Engineer: How does a small helical protein grip a surface where greasy side chains lie among arginines and lysines? The target is a PBS lyase HEAT domain protein repeat-containing protein from Desulfovibrionaceae.

Its sequence: MAKFRALKTRIRCLLADDGWEGNLDQITALPPAEVVGPLLSFLLSGGEMKWRAVTALGIAVSRMADEGMEDARVFMRRLLWHMNEESGNIGWGIAEAMGEIMACHARLAAEYDRMLVSYVRETGDDDNFLDHPPLRRGVYWGIGRLAQAEPARMRLAVPALVRALDDEDGEGRGLAAWALGNLAEHCTPDEISQAWARLLSLQGDASSVELFEDRRLLCTTAGALAGQALVRLDAVS

The starting 78-residue minibinder: HNSNRTPEQQKEDQKELKEQKKQLKEALKAVKDAGGKDEDDQALISWIKFNIGIVEGYEGTEDAHPQLSFVQANINSL

Analyst: Every structure and outcome here is a computer prediction, not a measurement. Each step compares one swap in the binder with the reference, the best design so far.

Engineer: Does p.Leu44Arg, in helix 2, weaken or strengthen the association?

Analyst: It is predicted to weaken it greatly. Leu44 rests against the target's Met1 and Phe4, and with arginine no reliable bound arrangement emerges. A charge probably suits that nonpolar spot poorly.

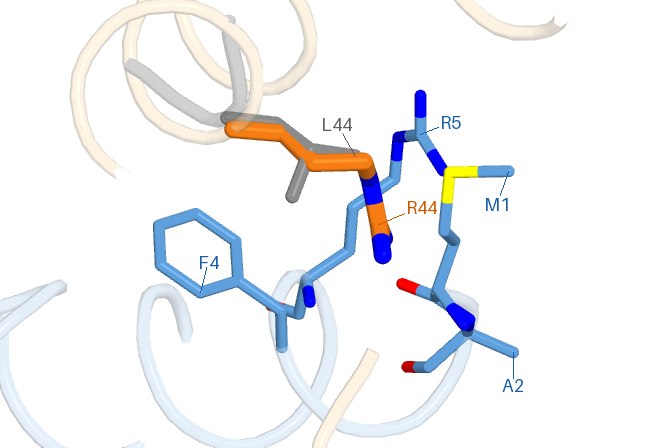
The p.Leu44Arg variant is laid onto the earlier pose near target Met1, Ala2, Phe4 and Arg5, with the old side chain gray, the new orange and target residues blue. Throughout, dashed lines are the polar contacts of just the one model drawn; the text goes by what most predictions agree on, which may be fewer bonds.

Engineer: Does p.Trp47Tyr, in the same helix, compromise binding?

Analyst: Yes, severely, in the prediction. Trp47 covers target Phe4, Val36, Gly37 and Leu40, while the tyrosine variant cannot be placed with confidence. A single ring may be too small for this patch.

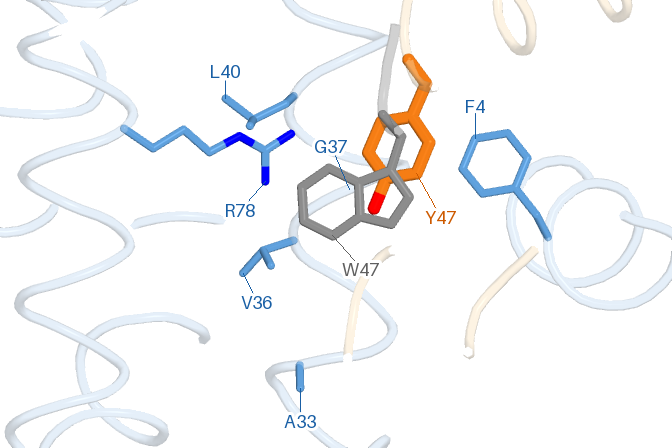
The p.Trp47Tyr swap is shown with target Phe4, Val36, Gly37 and Leu40.

Engineer: Would p.Gln67Pro, in helix 3, make binding weaker or stronger?

Analyst: Much stronger, the prediction says, and this becomes the reference. Both residues touch target Val74. Binder Trp47 gains target Phe75 as binder Phe70 loses it, and binder Pro66 leaves target Glu70. Proline's restricted backbone may reposition the helix, but the contacts alone don't explain the gain.

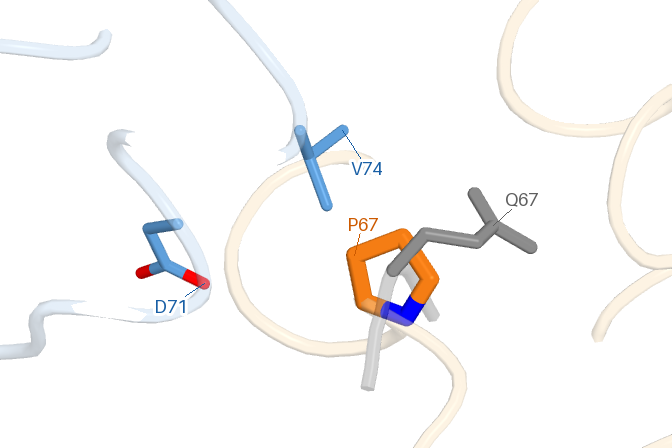
The p.Gln67Pro swap is shown with target Asp71 and Val74.

Engineer: Is the p.Ala30Glu variant, altered in helix 1, worse at binding?

Analyst: No, it is modelled as better, and Glu30 is kept. Alanine only grazes target Met1, whereas glutamate lies against it, so the extra reach may help. Binder Phe70 also recovers target Phe75.

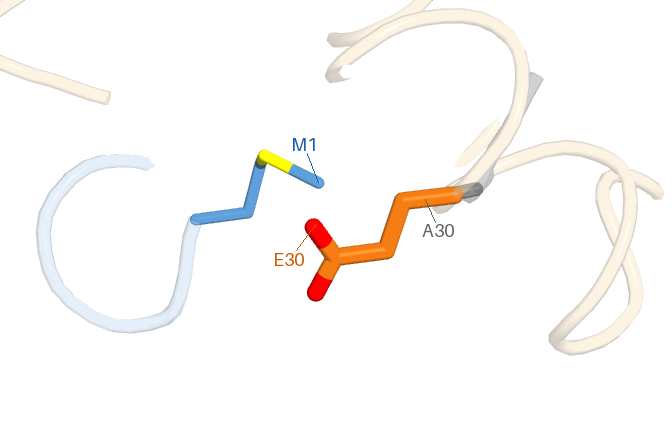
The p.Ala30Glu swap is shown with target Met1.

Engineer: What is the net effect of p.Trp47Asn?

Analyst: A large predicted loss in binding. Tryptophan's contacts now include target Phe75, and asparagine yields no dependable pose. A small polar amide presumably cannot replace that broad nonpolar face.

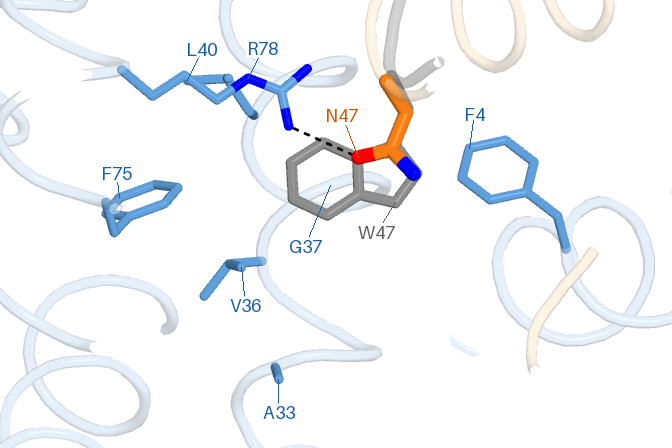
The p.Trp47Asn swap is shown with target Phe4, Val36, Leu40 and Phe75.

Engineer: Could p.Trp47Ser weaken the interaction?

Analyst: Yes, it is expected to weaken it sharply. Of tryptophan's partners on the target, serine keeps only Phe4. Contacts shift elsewhere, including a new hydrogen bond from binder Asn74 to the backbone of target Ala33, but apparently they cannot make up for the uncovered patch.

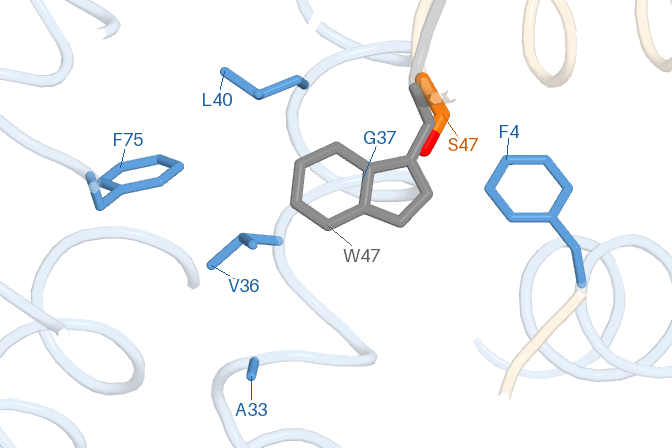
The p.Trp47Ser swap is shown with target Phe4, Ala33, Val36 and Leu40.

Engineer: Does p.Asp40Tyr, in helix 2, loosen or tighten the association?

Analyst: It loosens the modelled association greatly. Asp40 forms salt bridges with target Lys8 and Arg12. Tyrosine lies along target Arg5, Lys8 and Thr9 and hydrogen-bonds to Thr9 and Arg12, but the bridges vanish. This basic patch seems to value an opposite charge above extra contact.

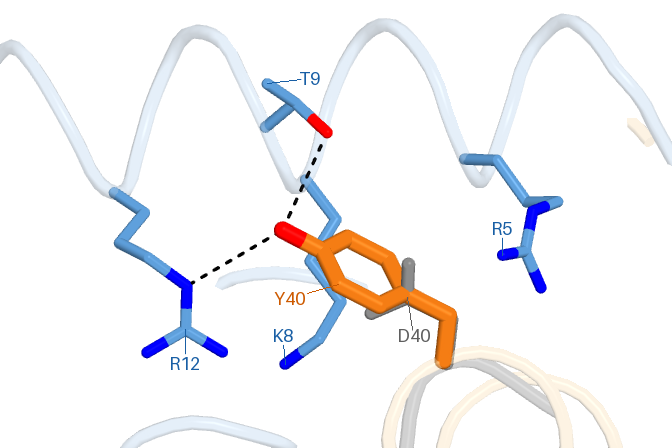
The p.Asp40Tyr swap is shown with target Arg5, Lys8, Thr9 and Arg12.

Engineer: Does p.Glu30Lys compromise binding relative to the reference?

Analyst: Yes, predicted binding falls. Lysine still touches target Met1, so the contacts don't explain it, and reach alone cannot be glutamate's advantage. Perhaps a negative charge better suits the target's basic amino-terminal stretch.

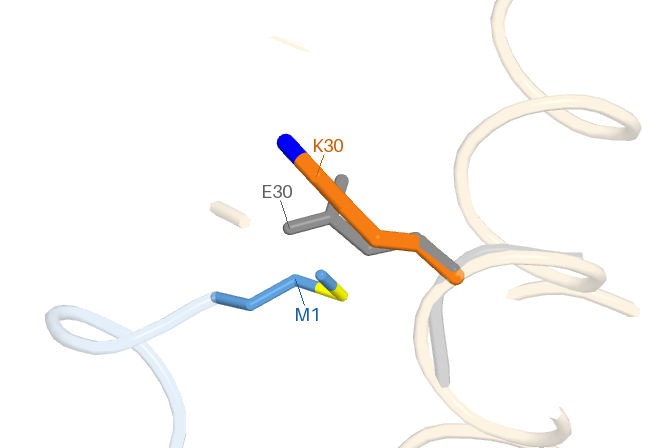
The p.Glu30Lys swap is shown with target Met1.

Engineer: Would the p.Trp47Asp variant bind more weakly or more strongly?

Analyst: Far more weakly, by the prediction. Aspartate makes a salt bridge with target Arg78 but gives up all of tryptophan's packing, and binder Phe50 loses target Leu40. An ion pair looks like a poor trade for that nonpolar cover.

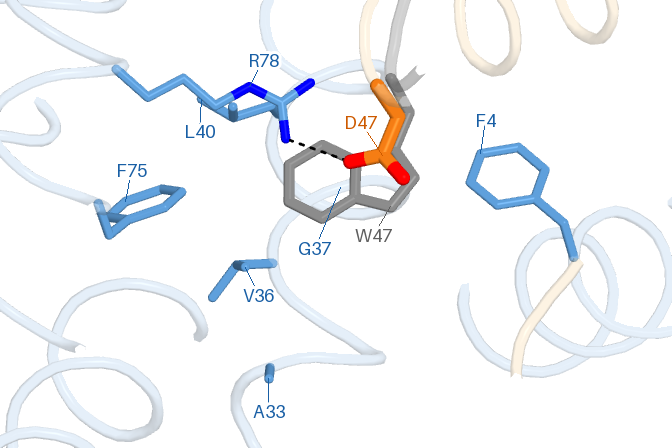
The p.Trp47Asp swap is shown with target Phe4, Leu40, Phe75 and Arg78.

Engineer: Is p.Pro66Lys, in helix 3, worse for binding?

Analyst: No, it is predicted to be better, and Lys66 joins the reference. Pro66 has no lasting target contact by now. Lysine meets target Glu70, though it also nears the like charge of target Arg77, and binder Leu78 gains a backbone hydrogen bond with target Ala2. Either the restored contact or relief from consecutive prolines might be responsible.

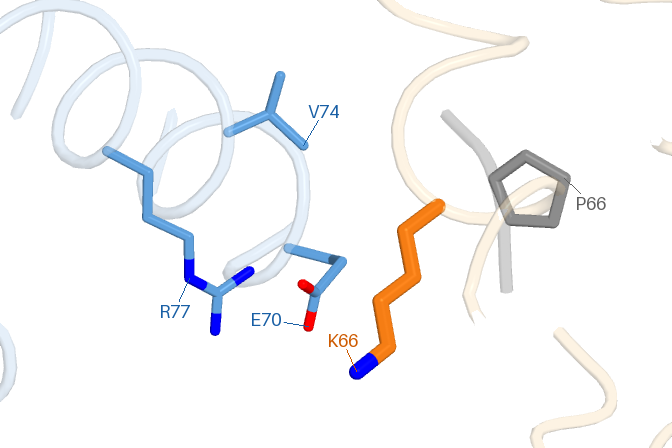
The p.Pro66Lys swap is shown with target Glu70, Val74 and Arg77.

Engineer: What is the net effect of p.Asp38Glu, in the loop before helix 2?

Analyst: Essentially none on computed binding, so Asp38 stays. Neither residue holds a contact with the target, and the charge is unchanged.

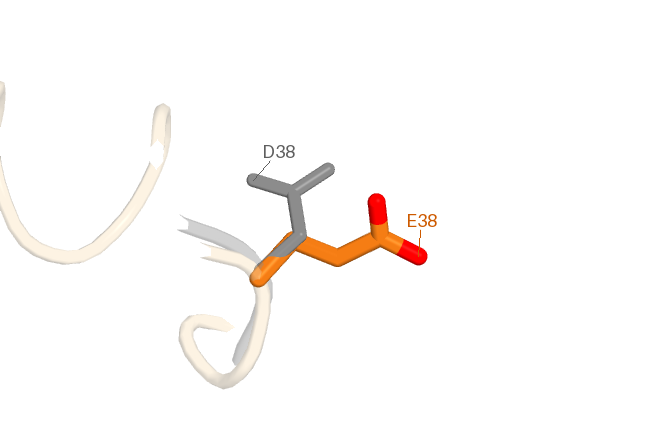
The p.Asp38Glu swap is shown with no target residue close enough to draw.

Engineer: Could p.Asp33Glu, in helix 1, weaken the interaction?

Analyst: Unlikely; it is expected to stay similar, and Asp33 remains. Neither acid engages the target steadily, so the added length probably has nothing to act on.

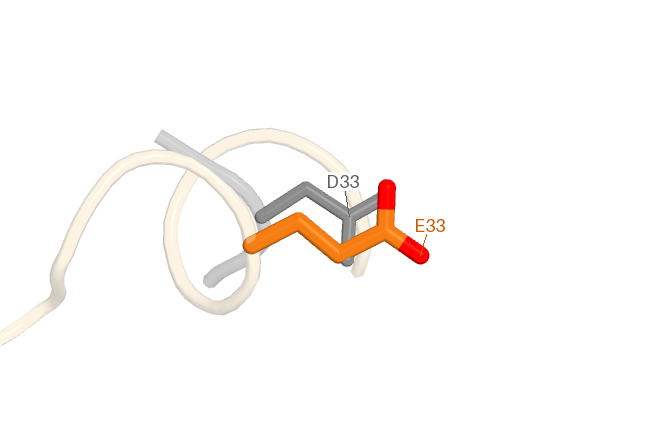
The p.Asp33Glu swap is shown with no target residue in drawing range.

Engineer: Does p.Lys66Phe weaken or strengthen the association?

Analyst: Neither, as modelled, so Lys66 stays. Phenylalanine also leans on target Glu70 and removes the like charge beside target Arg77. That suggests a positive charge is not essential here.

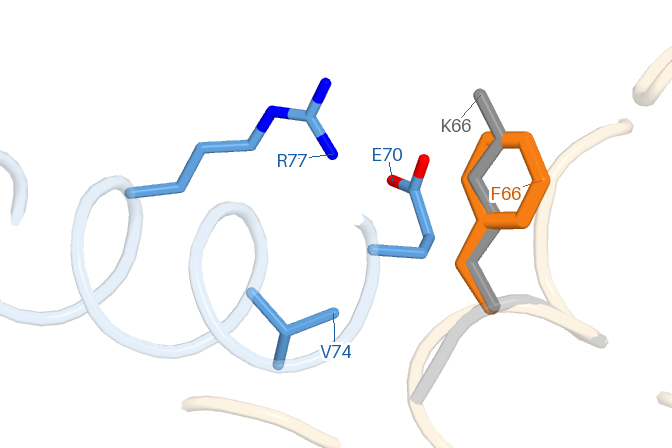
The p.Lys66Phe swap is shown with target Glu70, Val74 and Arg77.

Engineer: Does p.Ile54Glu, in helix 2, compromise binding?

Analyst: Yes, the predicted loss is large. Ile54 nestles against target Val74 and Arg78, and glutamate leaves no trustworthy pose. Although arginine can pair with an acid, this spot probably needs nonpolar packing, which arginine's hydrocarbon stem can also offer.

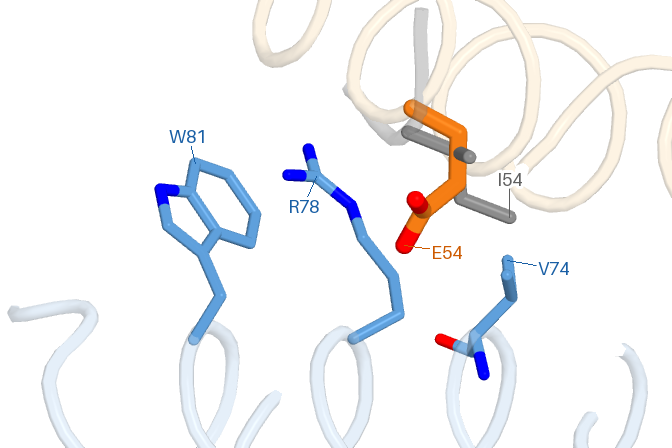
The p.Ile54Glu swap is shown with target Val74, Arg78 and Trp81.

Engineer: Would p.Lys66Ala make binding weaker or stronger?

Analyst: Probably neither; the predictions are roughly equal, and Lys66 remains. Even alanine touches target Glu70. Since lysine, phenylalanine and alanine fare alike, the earlier gain plausibly comes from replacing proline and regaining that contact, whatever the side chain's size or charge.

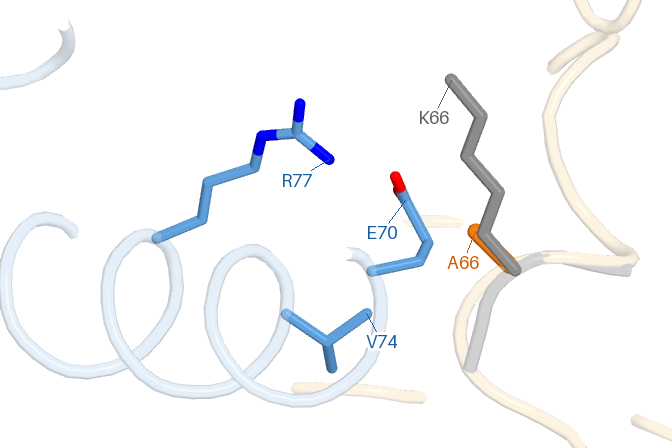
The p.Lys66Ala swap is shown with target Glu70, Val74 and Arg77.

Engineer: Is p.Ala27Gln, in helix 1, worse for binding?

Analyst: No, it is computed to be about equivalent, and Ala27 stays. Alanine sits against target Met1, while glutamine only brushes it, and binder Leu78 stops packing there too. These particular contacts seem to matter little.

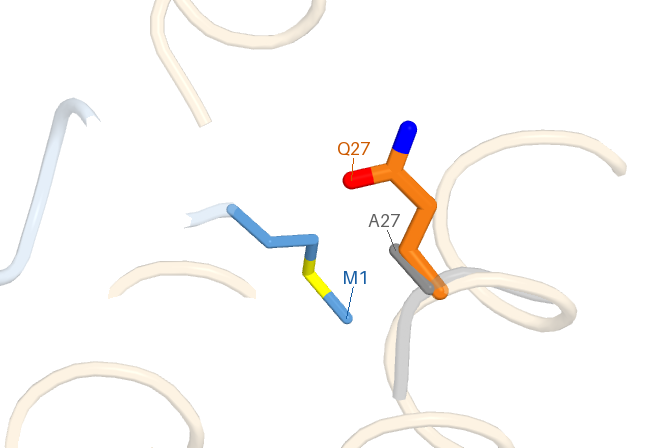
The p.Ala27Gln swap is shown with target Met1.

Engineer: Which design is best overall?

Analyst: The one carrying p.Ala30Glu/p.Pro66Lys/p.Gln67Pro. It is predicted to bind far better than the start, with a confidently modelled interface.

Its sequence: HNSNRTPEQQKEDQKELKEQKKQLKEALKEVKDAGGKDEDDQALISWIKFNIGIVEGYEGTEDAHKPLSFVQANINSL

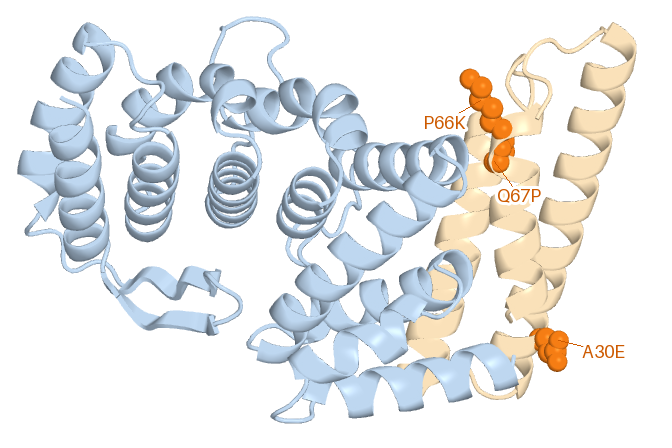
The whole final complex is shown with the target pale blue, the binder pale orange and the side chains changed by p.Ala30Glu/p.Pro66Lys/p.Gln67Pro as orange spheres.

Engineer: So what does this target want from a binder?

Analyst: The predictions favor a nonpolar face on binder helix 2: Leu44 against target Met1 and Phe4, a large Trp47 over target Phe4, Val36, Gly37 and Leu40, and Ile54 against target Val74 and Arg78. Beside that face they favor an acid at binder position 40, paired with target Lys8 and Arg12. The binder's aromatic Phe50, Tyr58 and Phe70, its Asp41 salt bridge and its Leu78 backbone hydrogen bonds extend the modelled interface, though no swap tests them.

Toward the edges, they favor glutamate at binder position 30 and proline at 67, with lysine, phenylalanine or alanine in place of proline at 66. They argue against arginine at 44, glutamate at 54, lysine at 30, trading the acid at 40 for tyrosine, and shrinking Trp47, even to another aromatic ring or to gain a salt bridge.